# Refining a minibinder against TATA-box-binding protein

The binder covers a broad stretch of β-sheet on TATA-box-binding protein from Pteriomorphia, together with the loops at its edges. This surface mixes greasy and aromatic side chains with small polar ones and some charges. The binder, 75 residues long, lays its second helix across the strands, while its first helix meets one end of the site.

Target sequence: MQLTNVVIQGKVDLQVPLKRLATDLINVRYDPSKFSALIWQHRKAGGNCLVFANGYINCNGACRSFQNGIKRLRRYARLLQKLGYCQSLIGIKLVSASASHKLEGIVRLEKIPFDCCYEPELFPAIMFKREGIHFTLHFSGALIISGIKKPRDLDDIVYPVMLELTFSL

Starting binder: GLEEAKEAYEQQPKDGMKLFKGLYKEINKIKDEKLRERLHKQLEKDEIGFAYYMAGINTILAIIENHLENEEKDN

Folding the sequences together gives this model.
């Protein structure tokens, strides 16, 4: 299983308006008529950092672990701090994570429990939710997971669901 | 604003699923077995890519919802 996107939030004491960031930084996009956040794609820090005017920042991208996602958030905050745009970073939390996994063999979708949305006439996959986490299981064995909100959700929800699906093959 | 963007993102997965249904039907009409098999394999890859796209939509929705909640807390 791989974490394909990890969104970590923090709050900085932003000392300048977003327009100043858009002027001073490279690899940024800021068009408040389309989206209220400035989007920063620092080449070395990687991923994306969304900067909101109220000081919230959201870093997203593929990660090996939630801890690496937090490290990237801290790196973006440090870059802002070095330029004098903030002094502190507080309130670090996971906003959302996505993952992917490949189940071995050919998946027989009709054997999966029907407490899920399975409409083969529309799309050849089972789509279901467990405790707010979305699962899409394609008949090839591709499993795509989204809406992970807490690190403990991996052990409490995701891995048990993956095991259940494995035994249903 | 963000509310309208949220609604637009919620509709896109439904529209994409209809497209794949249409493609599957047209590919099944092809009499050349080798070409049909090749196109089914390509369609399978595109279906998996669409599943990743849907996960991306859910991520964007989570970011929007979280930001709206942050604004309410700060008011």
């Amino acid at each position: 299983m791989q974490l394909t996107n990890v969104v970590i939030q923090g709050k900085v004491d932003l000392q300048v308006p977003l327009k100043r960031l858009a002027t001073d930084l490279i690899n940024v996009r800021y068009d408040p008529s389309k989206f209220s956040a400035l989007i920063w794609q620092h080449r070395k820090a990687g991923g994306n950092c969304l900067v909101f005017a109220n000081g919230y920042i959201n870093c997203n991208g593929a990660c090996r672990s939630f801890q690496n996602g937090i490290k990237r958030l801290r790196r973006y905050a440090r870059l802002l701090q070095k330029l004098g745009y903030c002094q502190s970073l507080i309130g670090i939390k996971l906003v959302s994570a996505s993952a992917s996994h490949k189940l071995e063999g050919i998946v027989r979708l009709e054997k999966i429990p029907f407490d899920c949305c399975y409409e083969p006439e529309l799309f050849p996959a089972i789509m279901f939710k467990r405790e707010g986490i979305h699962f899409t299981l394609h008949f090839s064995g591709a499993l795509i997971i989204s809406g992970i909100k807490k690190p403990r959700d991996l052990d409490d929800i995701v891995y048990p669901v993956m095991l259940e699906l494995t035994f249903s093959l | 604003g963000l509310e309208e963007a949220k609604e637009a993102y919620e509709q896109q997965p439904k529209d994409g699923m209809k497209l794949f249904k249409g493609l599957y039907k047209e590919i099944n009409k092809i009499k050349d077995e080798k070409l049909r098999e090749r196109l089914h394999k390509q369609l399978e890859k595109d279906e998996i890519g669409f599943a990743y796209y849907m996960a991306g939509i859910n991520t964007i929705l989570a970011i929007i919802e979280n930001h709206l909640e942050n604004e309410e807390k700060d008011n």

Every structure and outcome here is computed, and none has been measured. Each mutant is built on the working design, the best so far, and compared with it. All replacements are in the binder.

## 1. A55N+N58Y+N66Q

These replacements all lie in helix 2. A55 grazes target I144 and S146, and binder N58 hydrogen-bonds to S146. N66 hydrogen-bonds to target Q9 and K93 and rests against V95.

Computed binding goes down sharply, and the starting binder remains the working design. The mutant cannot be placed reliably on the target, so it has no contacts to interpret. Each new side chain is larger than the old one and might crowd the sheet, but none can be singled out.

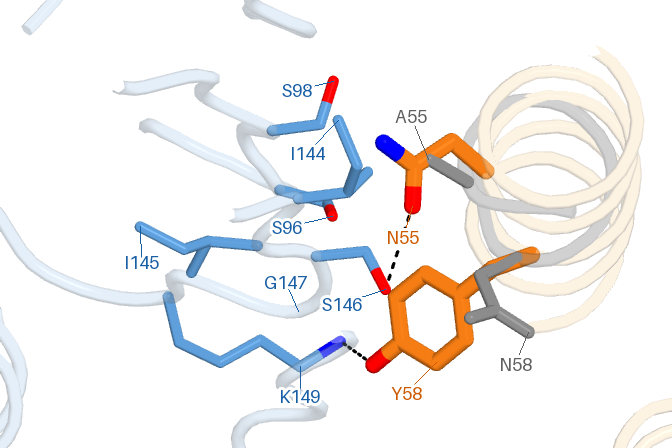
N58Y and A55N near target I144, S146 and G147, with old side chains in gray, new ones in orange and target residues in blue. Each close-up shows one of several predicted models, with close polar atoms joined by dashes; the text follows the consensus of the predictions, so the two can differ.

## 2. Y52F+N58H+H67Q

Binder Y52 lies against target S100 and I144 and hydrogen-bonds to S100. Binder N58 bonds to target S146, and H67 leans on the target's F52.

Computed binding goes up, and all three replacements enter the working design. The phenylalanine keeps the packing at S100 and I144 without the hydrogen bond. H58 still bonds to S146 and now presses against both it and target H134. Q67 stays on the target's F52 and adds a hydrogen bond to target N54, while binder I64 reaches target F35. The added contacts plausibly help, though this mutant cannot divide the credit.

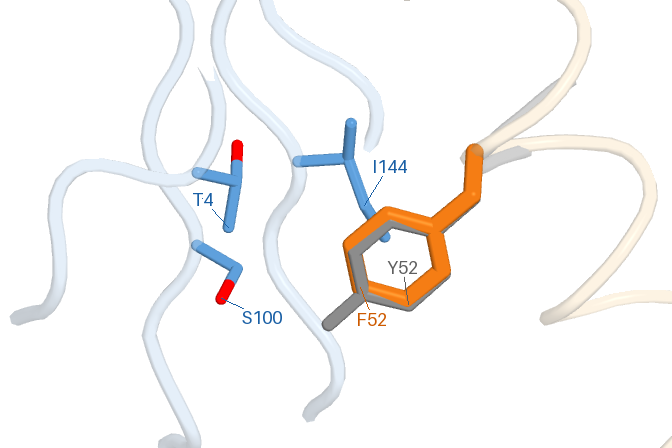
Y52F beside target T4, S100 and I144.

## 3. N28R

N28, in helix 1, has no lasting contact with the target. With arginine here, computed binding goes down, so N28 stays.

R28 reaches target E121, lying against it and hydrogen-bonding to its backbone, and binder Y24 meets target P124. However, binder I48 leaves target A142, and F50 and M54 leave target F123. The new bond at the rim may come at the cost of packing nearer the center.

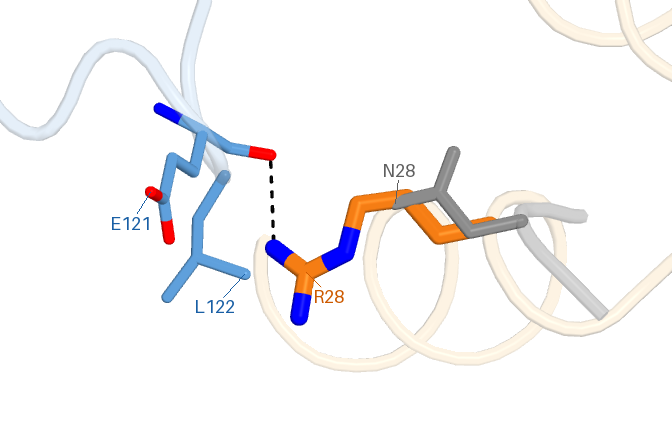
N28R near target E121 and L122, with the old binder superposed on the new pose.

## 4. E44N

In the working design, E44 of helix 2 rests on target H138 and F139. The replacement shortens it and removes its charge. Computed binding goes down, and the glutamate is kept.

N44 only brushes target P124 and H138. Binder E47 loses its hydrogen bond to H138, and I48 and F50 lose packing. Helix 1 gains contacts, including a salt bridge from K21 to target E119, but these apparently do not compensate. Glutamate may help seat helix 2 beside H138.

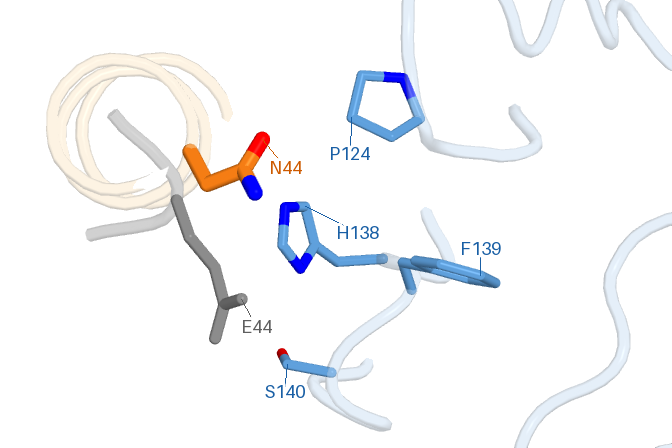
E44N among target P124, H138, F139 and S140.

## 5. N70I

N70, near the end of helix 2, hydrogen-bonds to target Q9 and sits against Y56. Isoleucine makes computed binding go down and is not adopted.

I70 still touches Y56, but a hydrocarbon side chain cannot bond to Q9. The salt bridge between binder D74 and target K11 also disappears. This end of the site seems to need polar partners as well as packing.

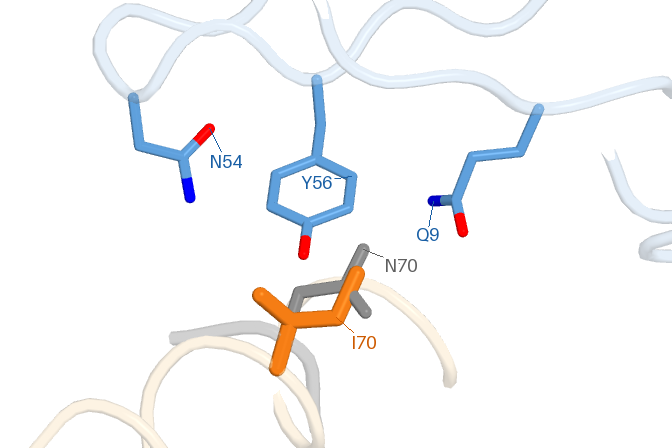
N70I with target Q9, N54 and Y56.

## 6. E44N+T59N+N70I

This mutant joins the previous two replacements with one in the middle of helix 2. Beforehand, E44 touches target H138 and F139, T59 hydrogen-bonds to target S98, and N70 engages target Q9 and Y56.

The result is a large drop in computed binding, and nothing is carried forward. N59 keeps the bond to S98, adds one to target S96 and touches N5 and V7. Yet N44 retains only H138, I70 loses Q9, and packing on target F123 and A142 thins. Since E44N and N70I each hurt alone, the effect of T59N remains unknown.

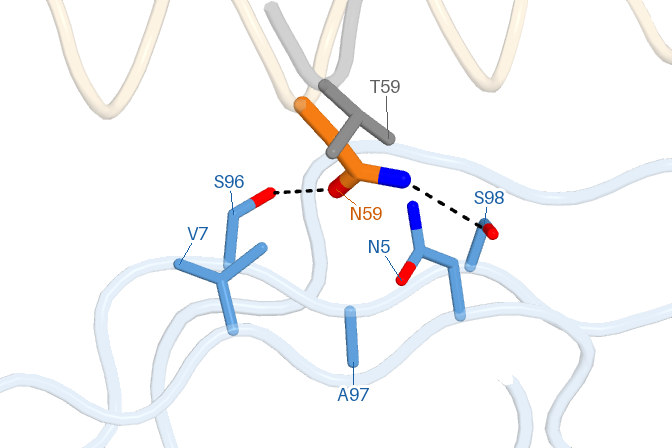
T59N beside target N5, V7, S96 and S98.

## 7. E47F

E47, in helix 2, lies against target F123 and P124 and hydrogen-bonds to H138. With phenylalanine in its place, computed binding goes up, and E47F joins the working design.

The ring settles among target F123, A125, M127, T136 and H138. Binder Y9 now meets target H134, and Y24 meets F123 and P124, although I48, F50 and M54 give up some packing. This hollow is largely nonpolar, so a ring probably suits it better than a carboxylate, which is costly to strip of water. As a lone replacement, E47F earns the credit despite sacrificing a hydrogen bond.

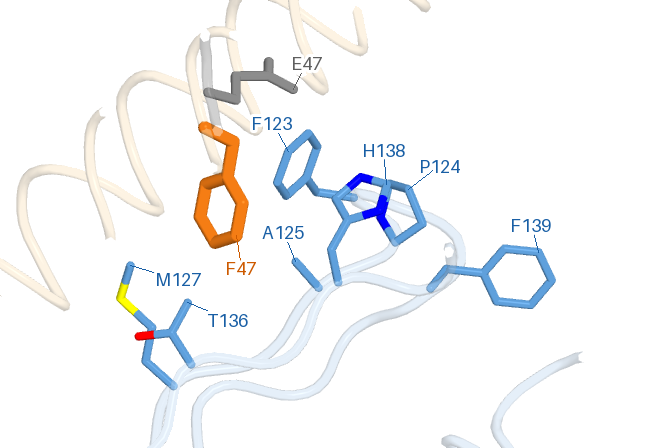
E47F among target F123, A125, M127, T136 and H138.

## 8. N28R

Arginine is tried again, now with F47 present and N28 still making no regular target contact. Computed binding goes down, leaving the working design unchanged.

R28 again bonds to the backbone of target E121. Binder I48 and I63 gain packing, but F47 loses target M127, Y9 loses H134, and E44 loses a hydrogen bond to S140. In both backgrounds, reaching E121 coincides with rearrangements elsewhere, which suggests a less favorable seating of the binder.

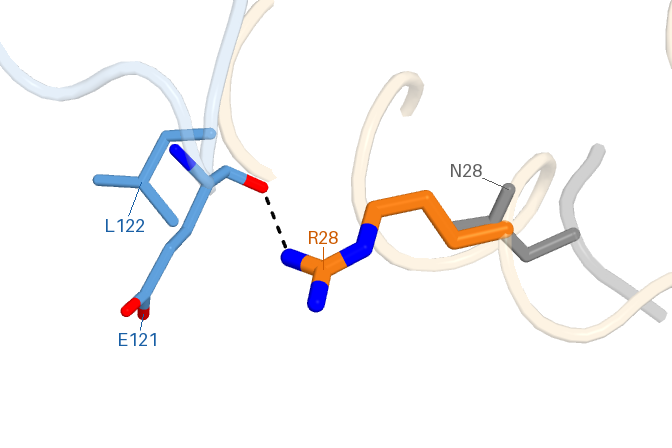
N28R beside target E121 and L122, with the old binder overlaid on the new pose.

## 9. E44N

E44 now rests on target H138 and hydrogen-bonds to S140. Here too, asparagine sends computed binding down, and E44 stays.

N44 keeps H138 but loses S140, while binder F47 parts from target M127 and F20 from F123. The S140 bond cannot be the whole explanation, because glutamate was also preferred in mutant 4, before that bond appeared. Its reach or charge may steady this region more generally.

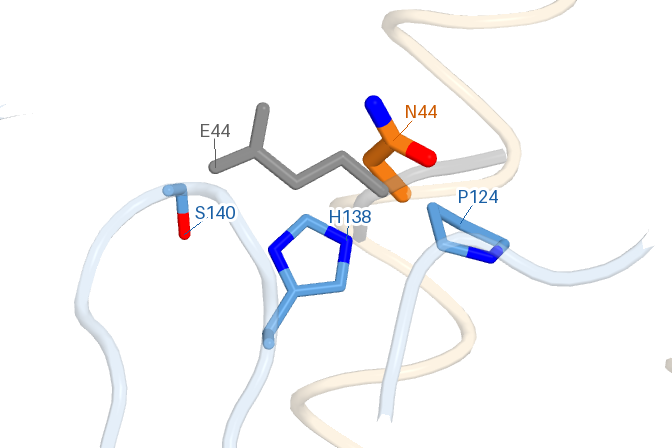
E44N near target P124, H138 and S140.

## 10. F52Y

Binder F52 lies on target S100 and I144, and this replacement restores the original tyrosine. Computed binding holds about steady, so the working design keeps phenylalanine.

Y52 packs in the same place without recovering its hydrogen bond to S100. The hydroxyl seems to matter little, hinting that the gain in mutant 2 came from N58H, H67Q or both.

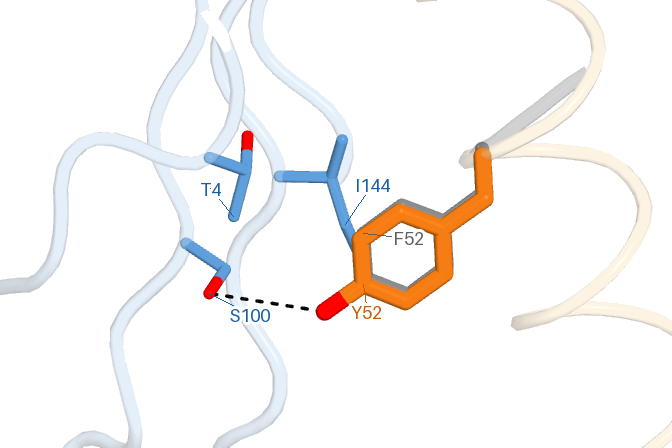
F52Y next to target T4, S100 and I144.

## 11. N28R+I60M+N70I

Neither N28 nor I60, in helix 2, touches the target consistently. N70 bonds to target Q9 and rests on Y56.

Computed binding goes down steeply, and the mutant is set aside. M60 reaches target F35 and R28 bonds to the E121 backbone, but I70 loses Q9, and binder Y9, F20 and E44 also lose contacts. N28R and N70I have each been harmful alone and could account for the decline, so I60M cannot be judged.

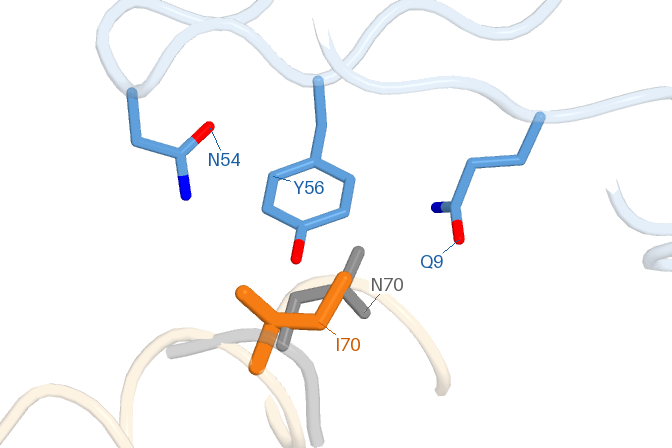
N70I beside target Q9, N54 and Y56.

## 12. E44K

This replacement reverses the charge of E44, which touches target H138 and bonds to S140. Down goes computed binding, and glutamate is retained.

K44 lies against target P124 and F139, and its backbone bonds to H138. The S140 bond is gone, as is the packing of binder F47 on target M127. Lysine is long enough to reach the target, so length alone seems insufficient. Taken with the asparagine results, this points to a preference for the acidic group.

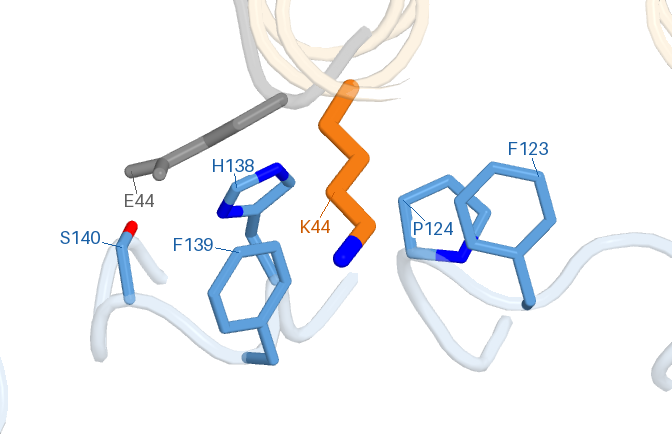
E44K among target F123, P124, H138, F139 and S140.

## 13. F52L

Leucine replaces the binder ring that covers target S100 and I144. Computed binding is essentially unchanged, and F52 remains in the working design.

L52 keeps I144 and lets go of S100. With tyrosine, phenylalanine and leucine performing alike, a sizeable side chain against I144 appears to be enough, aromatic or not.

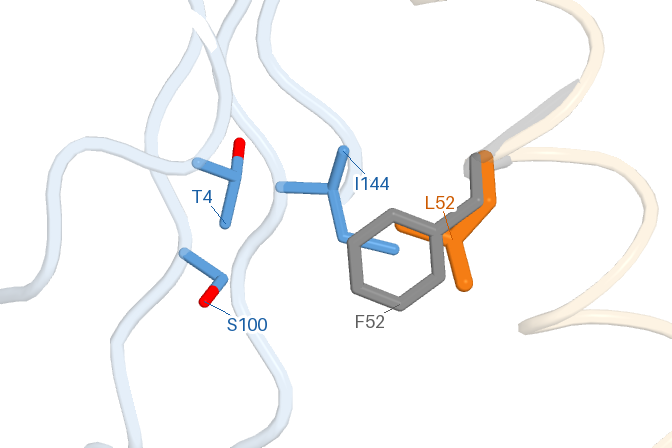
F52L near target T4, S100 and I144.

## 14. Y24F

Y24, in helix 1, lies along target L122, F123 and P124. Removing its hydroxyl leaves computed binding about where it was, and tyrosine stays.

F24 touches the same residues. The ring presumably does the work against this nonpolar loop.

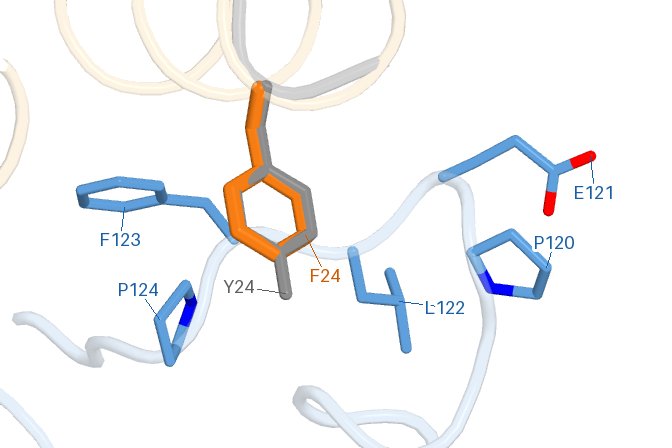
Y24F along target L122, F123 and P124.

## 15. Y9N+F52D+H58T

Binder Y9, in helix 1, packs against target H134 and hydrogen-bonds to it. Binder F52 covers target S100 and I144, and H58 touches target H134, S146 and G147 while bonding to S146.

Computed binding goes down, and none of these replacements is kept. N9 falls out of regular contact, D52 only skims I144, and T58 touches S146 without a hydrogen bond. The smaller side chains abandon H134 and put a charge beside greasy I144. Either could contribute, but their effects cannot be separated.

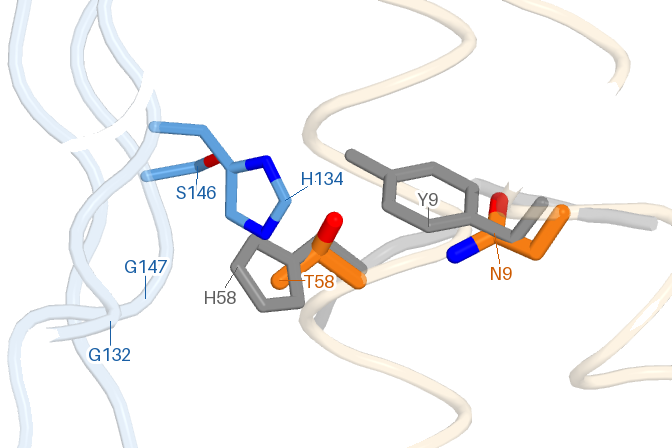
H58T and Y9N near target G132, H134, S146 and G147.

## The resulting design

The best design is mutant 7, which carries E47F+Y52F+N58H+H67Q. Its predicted binding is far better than that of the starting binder, and its interface is modelled with confidence.

Final binder: GLEEAKEAYEQQPKDGMKLFKGLYKEINKIKDEKLRERLHKQLEKDFIGFAFYMAGIHTILAIIENQLENEEKDN

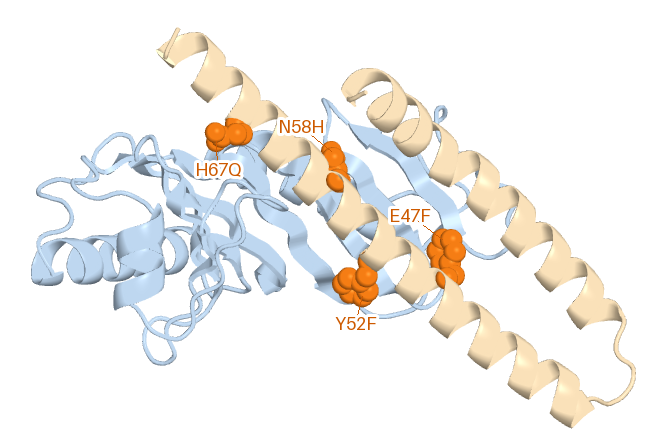
The whole final complex, with the target in pale blue, the binder in pale orange and side chains that differ from the start as orange spheres.

## What this target wants

The predictions favor nonpolar packing around target F123 and M127. The clearest case is phenylalanine at binder position 47, with M17, F20 and a ring at 24 covering the same region. Over target I144, they favor a substantial hydrophobic side chain at binder position 52, with phenylalanine, tyrosine and leucine doing about equally well.

Elsewhere they favor polar partners: binder E44 beside target H138 and S140, and binder N70 facing target Q9. H58 at target H134 and S146, and Q67 at target F52, belong to the favored design, though neither was tested alone. The final model also pairs binder Y9 with target H134, N66 with Q9 and K93, and D74 with K11.

The predictions argue against arginine at binder position 28, asparagine or lysine at 44, and isoleucine at 70. They also caution against enlarging 55, 58 and 66 together, or shrinking 9, 52 and 58 together. An added hydrogen bond is best judged by what happens to the rest of the interface.